Researcher: What surface does the binder cover on this target, the probable U2 small nuclear ribonucleoprotein A' of a nematode? The binder is a 77-residue minibinder.

Target sequence: MVRLTSELIDDSKQYINAVNDRELNLRGCKIPAIENLGGTRNQFDTIDFTDNDIRKLDNLPTLSRLRSLLFHNNRIQQIQPTIGNALPGLTMLILTNNNICELGDLEPLASLPKLEYLSLIGNPVVHKPQYRLFVIFKMPQVRVLDFKRVRLAVRMFFYSLHRLVFSTHSIQGG

Starting binder: MRFIEELEKVPPGDFDEELFEEAYEEAEEMSGKKKLKALLKLAEIYLENEPDLDEEDKEFIEFFIKFVKKQMEELDN

Here is the predicted structure of the unmutated complex.
Amino acid sequence: MVRLTSELIDDSKQYINAVNDRELNLRGCKIPAIENLGGTRNQFDTIDFTDNDIRKLDNLPTLSRLRSLLFHNNRIQQIQPTIGNALPGLTMLILTNNNICELGDLEPLASLPKLEYLSLIGNPVVHKPQYRLFVIFKMPQVRVLDFKRVRLAVRMFFYSLHRLVFSTHSIQGG
Amino acid sequence: MRFIEELEKVPPGDFDEELFEEAYEEAEEMSGKKKLKALLKLAEIYLENEPDLDEEDKEFIEFFIKFVKKQMEELDN
Repeated sequence: MVRLTSELIDDSKQYINAVNDRELNLRGCKIPAIENLGGTRNQFDTIDFTDNDIRKLDNLPTLSRLRSLLFHNNRIQQIQPTIGNALPGLTMLILTNNNICELGDLEPLASLPKLEYLSLIGNPVVHKPQYRLFVIFKMPQVRVLDFKRVRLAVRMFFYSLHRLVFSTHSIQGG
Repeated sequence: MRFIEELEKVPPGDFDEELFEEAYEEAEEMSGKKKLKALLKLAEIYLENEPDLDEEDKEFIEFFIKFVKKQMEELDN
């Protein structure tokens, strides 16, 4: 197990990737928990945590520049409730092959106001009844779920549904 | 209801996405039961005219239709 320290961050590969993002590569570092991400000094568009042992998506400082987080092949099962405050600009979150089990465990992701791309492929939660409908309803900002585009007309009806459900006085109040 | 009425004239299989978007915007500007009726009609037209709609999207559109019908019923009470 390797602690995520400022020294590990400084010693890891940092580069401009193929889509012109500044990327921090923390792949395969045997990291068990997120900590000390203030050591990135909010200078990255993408952080790649692929192939680690992270169990919780938590303990995040404010990373307002961050657009993409890659968590392929971790052990994430819990997500901090205030993740949207920490990651206000996040557009891509890849949680492929993690351990999120219940639909309710996804609720914090709704706070990510700019989230467009979400993958939960390989998590137990994808097998829950009504999984896709739950995610699209709770996260109407998501455009691509599990690498499959949410059709424009479907997003329009989800938007209408969202407005009808969250109306303070129902649609009678017109 | 100009765009919604024009959308109803489109033959099955000739789905006009731009006209659908116009009709949707028209429906969203309405209020009360009139808006619910418009949204219901649009959802039914979409379900009928998208032959390649996958099962998950069909399930949602069917759920949306049931939800809107329930809301309209509550307004009648």

Modeller: It covers a mostly helical patch near the target's C-terminus, where Met156, Phe157, Leu161 and Leu164 lie beside the basic Arg132, Lys148, Arg151 and Arg163. Every structure and outcome here comes from a prediction model, and no binding has been measured. Each variant is built on and compared with the best design so far, the template.

Researcher: Binder Tyr46, in helix 3, rests on target Ala153 and Phe157. Is the p.Tyr46Phe variant a weaker or stronger partner?

Modeller: Stronger, the prediction suggests, and it becomes the template. Phe46 keeps those contacts and adds target Arg151 and Val154. Without the hydroxyl, the ring probably settles better into this largely nonpolar spot.

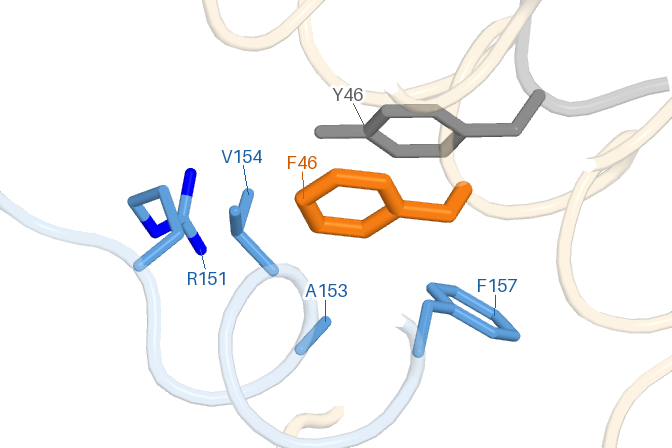
Binder p.Tyr46Phe beside target Arg151, Ala153, Val154 and Phe157, with the old side chain gray, the new one orange and target residues blue. Here and below, any dashes link polar atoms that lie close in one sampled model; only those that persist from model to model count as bonds in the text.

Researcher: Binder loop residue Glu50 pairs with target Arg151, while Asp57 in helix 4 pairs with Arg132 and touches Val154. Could p.Glu50Ser with p.Asp57Glu boost binding?

Modeller: Yes, a boost is predicted, and both carry forward. Ser50 hydrogen-bonds to Arg151. Glu57 keeps the salt bridge and now lies against target Arg132 and Ile136. Its extra reach may help, though the replacements aren't separated.

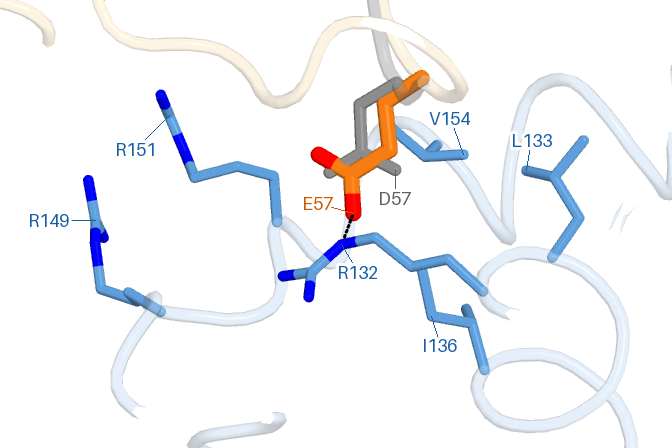
Binder p.Asp57Glu among target Arg132, Ile136 and Val154.

Researcher: Besides Ser50's bond to Arg151, binder Glu56 in helix 4 hydrogen-bonds to the target backbone from Gln130 to Leu133, and Phe67 covers target Leu161, Leu164 and Val165. What do p.Ser50Glu, p.Glu56Arg and p.Phe67Arg together do to engagement?

Modeller: The model expects weaker engagement, so the template stays. Glu50 regains its salt bridge, but Arg56 has no lasting contact and Arg67 touches only Leu161. Positive charge near target Arg132, or beside the leucines, may be unwelcome.

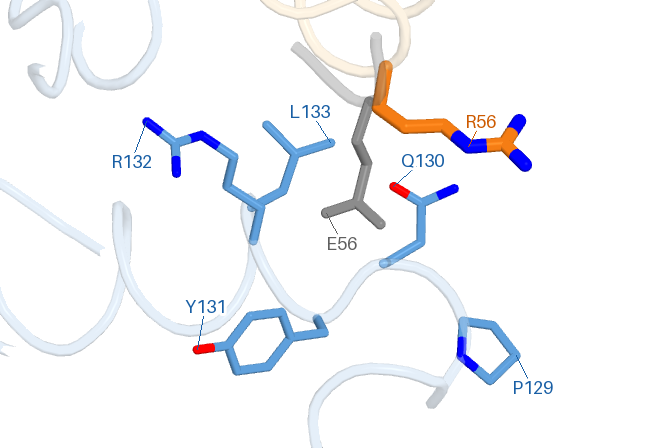
Binder p.Glu56Arg near target Gln130, Tyr131, Arg132 and Leu133.

Researcher: Binder loop residue Leu53 grazes target Arg151 and Val154, and Ile61 in helix 4 meets Phe157. Do p.Leu53Val and p.Ile61Leu, with p.Phe67Met at the leucine patch, improve, impair or maintain binding?

Modeller: They likely impair it in the model, and are dropped. Val53 only brushes Arg151, Leu61 still meets Phe157, and Met67 retains just Leu161. Binder Asp54 and Glu56 also lose some contacts, so no single cause stands out.

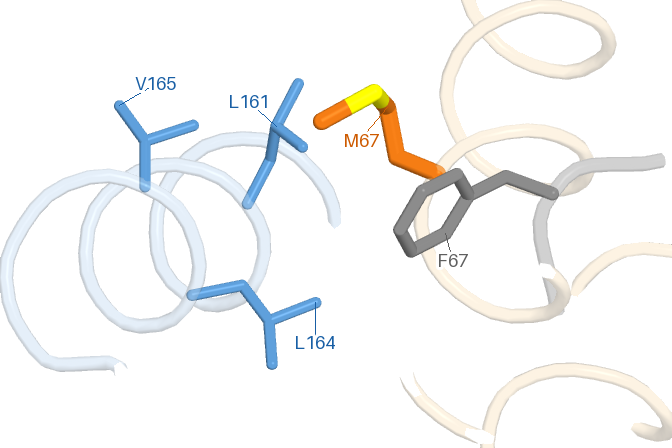
Binder p.Phe67Met beside target Leu161, Leu164 and Val165.

Researcher: In binder helix 2, Tyr24 hydrogen-bonds to target Ser160 and the Met156 backbone, and Glu28 bonds with Ser160 and Arg163. Does combining p.Tyr24Ile and p.Glu28Asn with p.Glu57Asp, opposite Arg132, give tighter binding?

Modeller: No, predicted binding is weaker, and the template stands. Ile24 makes only nonpolar contacts, Asn28 keeps Ser160 but loses Arg163, and Asp57 touches only Val154. The lost hydrogen bonds and salt bridges plausibly share the blame.

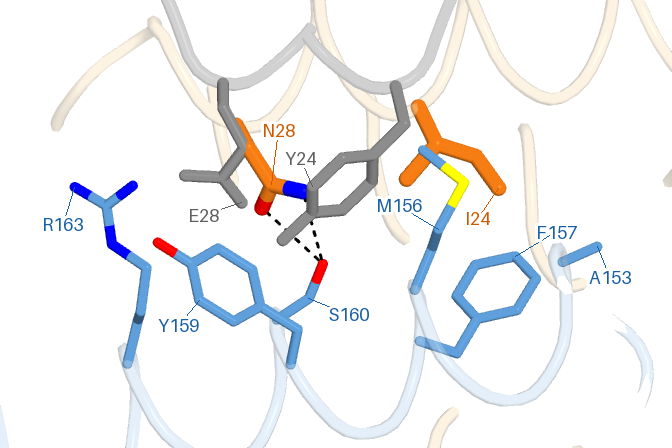
Binder p.Tyr24Ile and p.Glu28Asn facing target Met156, Ser160 and Arg163.

Researcher: Binder Leu36 in helix 3 touches target Leu164, loop residue Asp54 contacts Arg132 and pairs with Lys148, and Glu56 holds the backbone around Arg132. Is a variant with p.Leu36Phe, p.Asp54Glu and p.Glu56Pro weaker or stronger?

Modeller: Much stronger, by prediction, and it is the new template. Phe36 and Glu54 keep their predecessors' partners, while Pro56 gives up the hydrogen bonds and rests on target Leu133. Proline may steady the start of helix 4, but the contacts alone don't explain the gain.

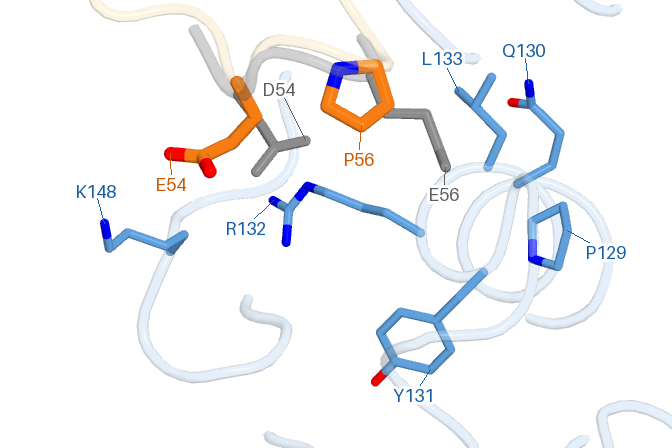
Binder p.Glu56Pro and p.Asp54Glu near target Arg132, Leu133 and Lys148.

Researcher: Binder Glu28 still bonds with target Ser160 and Arg163, and Leu53 leans on Arg151. Could p.Glu28Pro with p.Leu53Met boost binding?

Modeller: No, predicted binding falls sharply, and neither is kept. The model cannot place this binder reliably. Proline removes the acid and may distort helix 2, though Met53 could contribute.

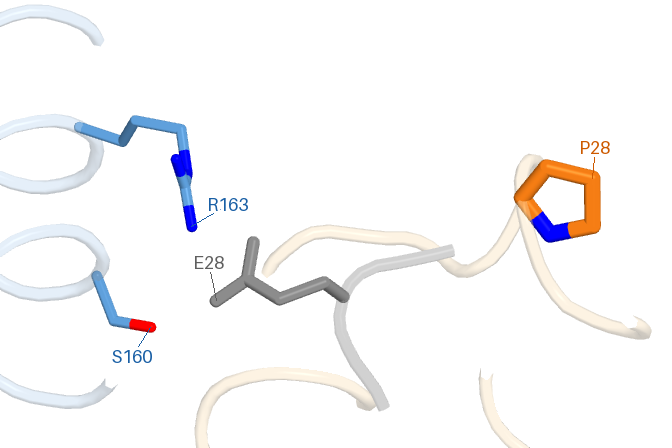
Binder p.Glu28Pro, laid onto the template's pose, beside target Ser160 and Arg163.

Researcher: Binder Tyr24 lies against target Met156 and hydrogen-bonds to its backbone, Ser160 and now Arg163. What follows from p.Tyr24Asp?

Modeller: Probably far weaker engagement, with no dependable modelled pose, so Tyr24 stays. Despite the nearby arginine, aspartate seems too short to replace the ring and its hydroxyl.

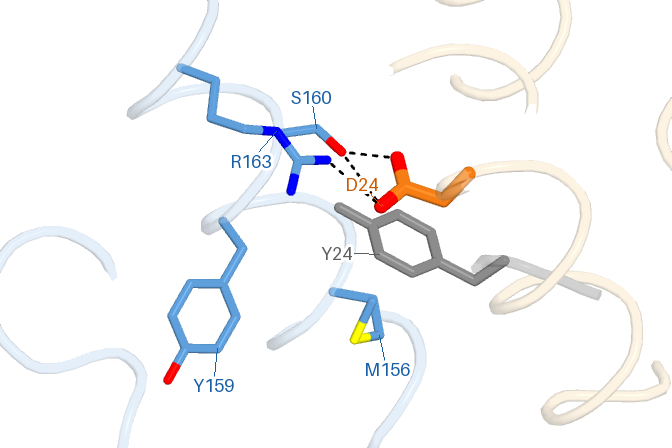
Binder p.Tyr24Asp near target Met156, Ser160 and Arg163.

Researcher: Binder Phe67 spans target Leu161, Leu164 and Val165. Does p.Phe67Val improve, impair or maintain binding?

Modeller: It is predicted to maintain it, and the template is unchanged. Val67 reaches only Leu161, so the ring's other contacts look dispensable. Their loss alone probably doesn't explain the earlier variants with Arg67 or Met67.

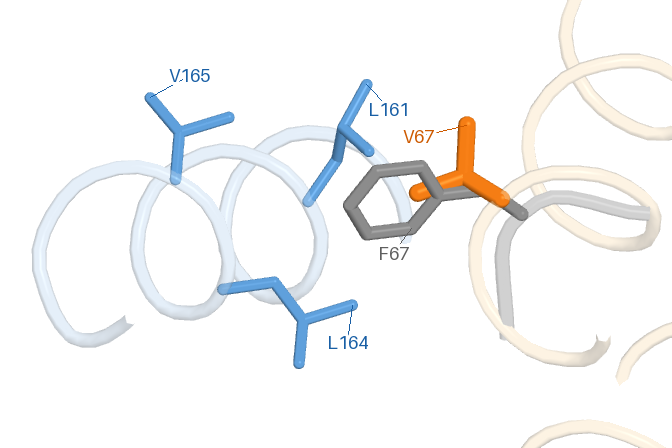
Binder p.Phe67Val beside target Leu161, Leu164 and Val165.

Researcher: Binder Glu54 lies along target Arg132 and Lys148, pairing with the lysine. Does the p.Glu54Asp variant bind more tightly?

Modeller: No, computed binding is far weaker, so Glu54 remains. Asp54 forms salt bridges with both residues but no longer nestles against them. In this template, side-chain length apparently matters beyond charge.

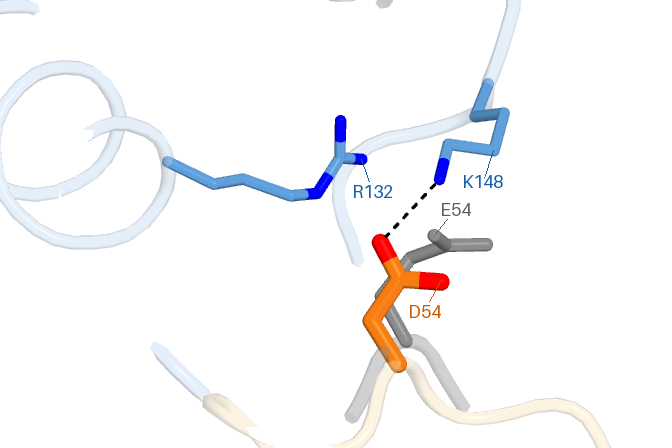
Binder p.Glu54Asp with target Arg132 and Lys148.

Researcher: Binder Phe60, in helix 4, sits among target Leu133, Phe157, Phe158 and Leu161. Is p.Phe60His a weaker or stronger partner?

Modeller: Weaker, it appears from the model, and it is set aside. His60 hydrogen-bonds to the Phe158 backbone but loses Phe157 and Leu161. A smaller, polar ring likely suits this hydrophobic pocket less well.

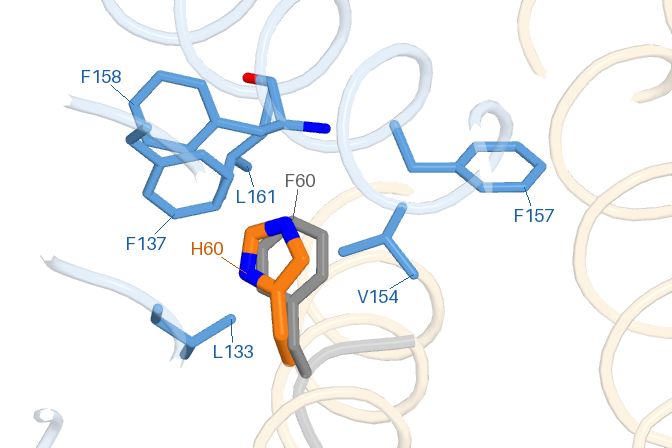
Binder p.Phe60His among target Leu133, Phe157, Phe158 and Leu161.

Researcher: Binder Glu57 pairs with target Arg132 and touches Ile136 and Val154, while Phe67 covers the leucine patch. Could p.Glu57Gln with p.Phe67Ile boost binding?

Modeller: No, a large drop is predicted, with no trustworthy placement, and the template holds. Since valine is tolerated at 67, the lost charge at 57 is the likelier cause, though it isn't isolated.

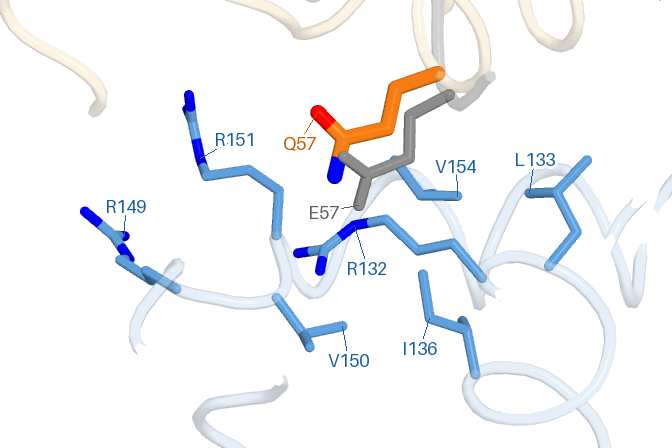
Binder p.Glu57Gln, laid onto the template's pose, near target Arg132, Ile136 and Val154.

Researcher: In binder helix 3, Lys34 has no consistent target contact and Phe36 touches target Leu164. What is the consequence of p.Lys34Glu with p.Phe36Leu?

Modeller: Probably no real change in modelled engagement, so neither is adopted. Glu34 also makes no lasting contact, and Leu36 still meets Leu164, apparently serving as well as the ring.

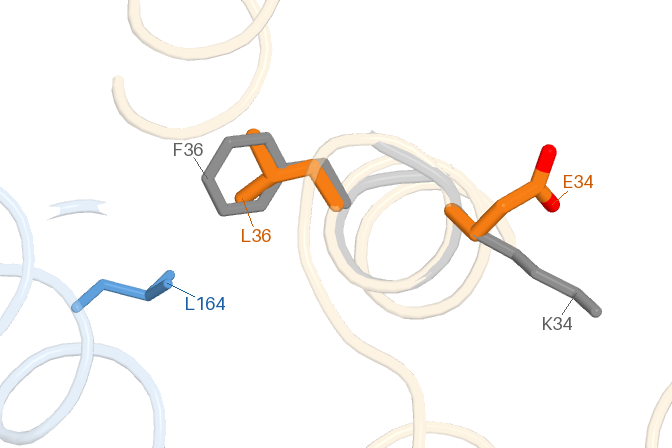
Binder p.Phe36Leu and p.Lys34Glu, shown with target Leu164.

Researcher: Binder Glu21 in helix 2 touches target Leu152 and Met156, Ala43 in helix 3 touches Phe157, and Glu57 pairs with Arg132. Do p.Glu21Asp, p.Ala43Ser and p.Glu57Phe improve, impair or maintain binding?

Modeller: They are expected to impair it greatly, and are discarded. Asp21 and Ser43 keep the same partners. Phe57 reaches further, to target Leu133, Val150 and Phe158, but forfeits the salt bridge. That may outweigh the added contact, although the other replacements could matter.

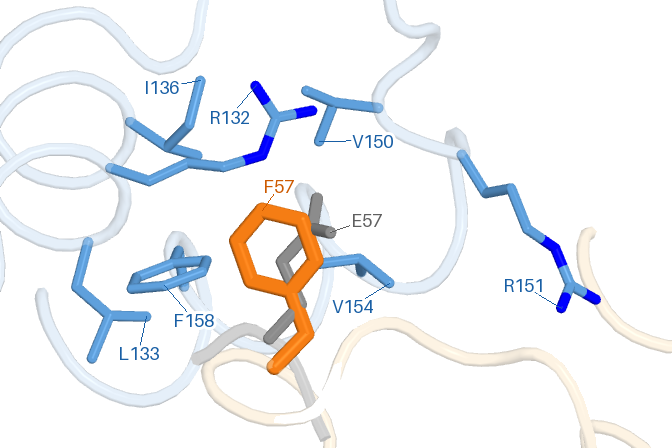
Binder p.Glu57Phe among target Arg132, Leu133, Val150 and Phe158.

Researcher: With binder Phe36 against target Leu164, does p.Phe36Leu alone bind more tightly?

Modeller: No, predicted binding is essentially unchanged, and Phe36 stays. Leu36 keeps that contact, suggesting that the ring contributes little to the earlier large gain.

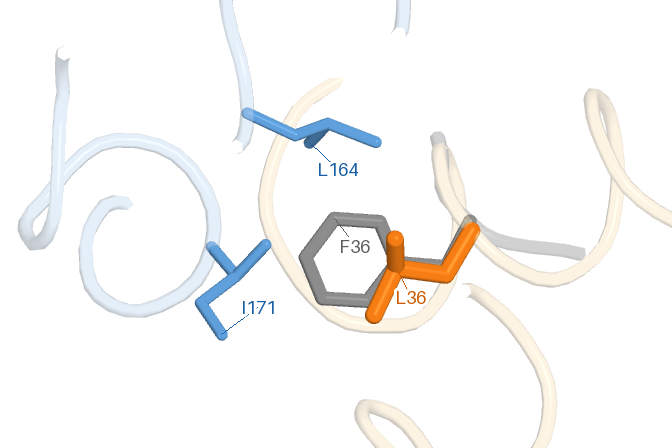
Binder p.Phe36Leu near target Leu164 and Ile171.

Researcher: Which design is best overall?

Modeller: The template carrying p.Leu36Phe, p.Tyr46Phe, p.Glu50Ser, p.Asp54Glu, p.Glu56Pro and p.Asp57Glu. It is predicted to bind far better than the starting design, with a confidently modelled interface.

Final binder: MRFIEELEKVPPGDFDEELFEEAYEEAEEMSGKKKFKALLKLAEIFLENSPDLEEPEKEFIEFFIKFVKKQMEELDN

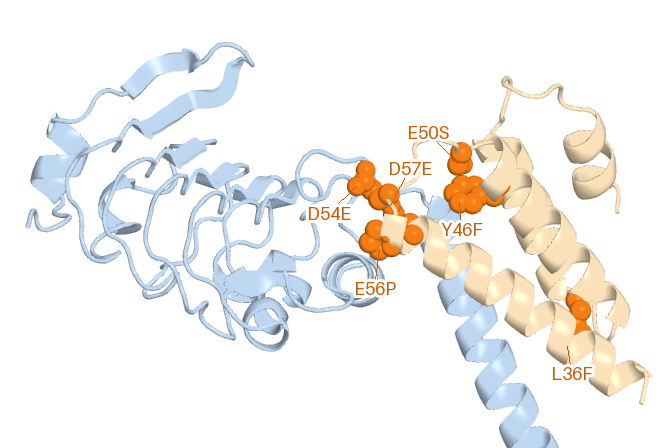
The final complex, with the target pale blue, the binder pale orange and side chains that differ from the start as orange spheres.

Researcher: What does this target want from a binder?

Modeller: The predictions favor a hydrophobic center bordered by long acidic side chains. Binder Phe46 and Phe60 cover the surface around target Phe157, and Tyr24 supplies a ring and hydroxyl at Met156 and Ser160. Glutamate is favored at binder 54, facing target Lys148, and probably at 57 and 28, facing Arg132 and Arg163. Ser50 and Pro56 fit, though their individual contributions are unknown. Binder position 36 accepts leucine or phenylalanine, and 67 accepts valine or phenylalanine.

The predictions argue against aspartate at binder 24 or 54 and histidine at 60. Less certainly, since these come with other replacements, they disfavor proline at 28, arginine at 56 and removing the charge at 57.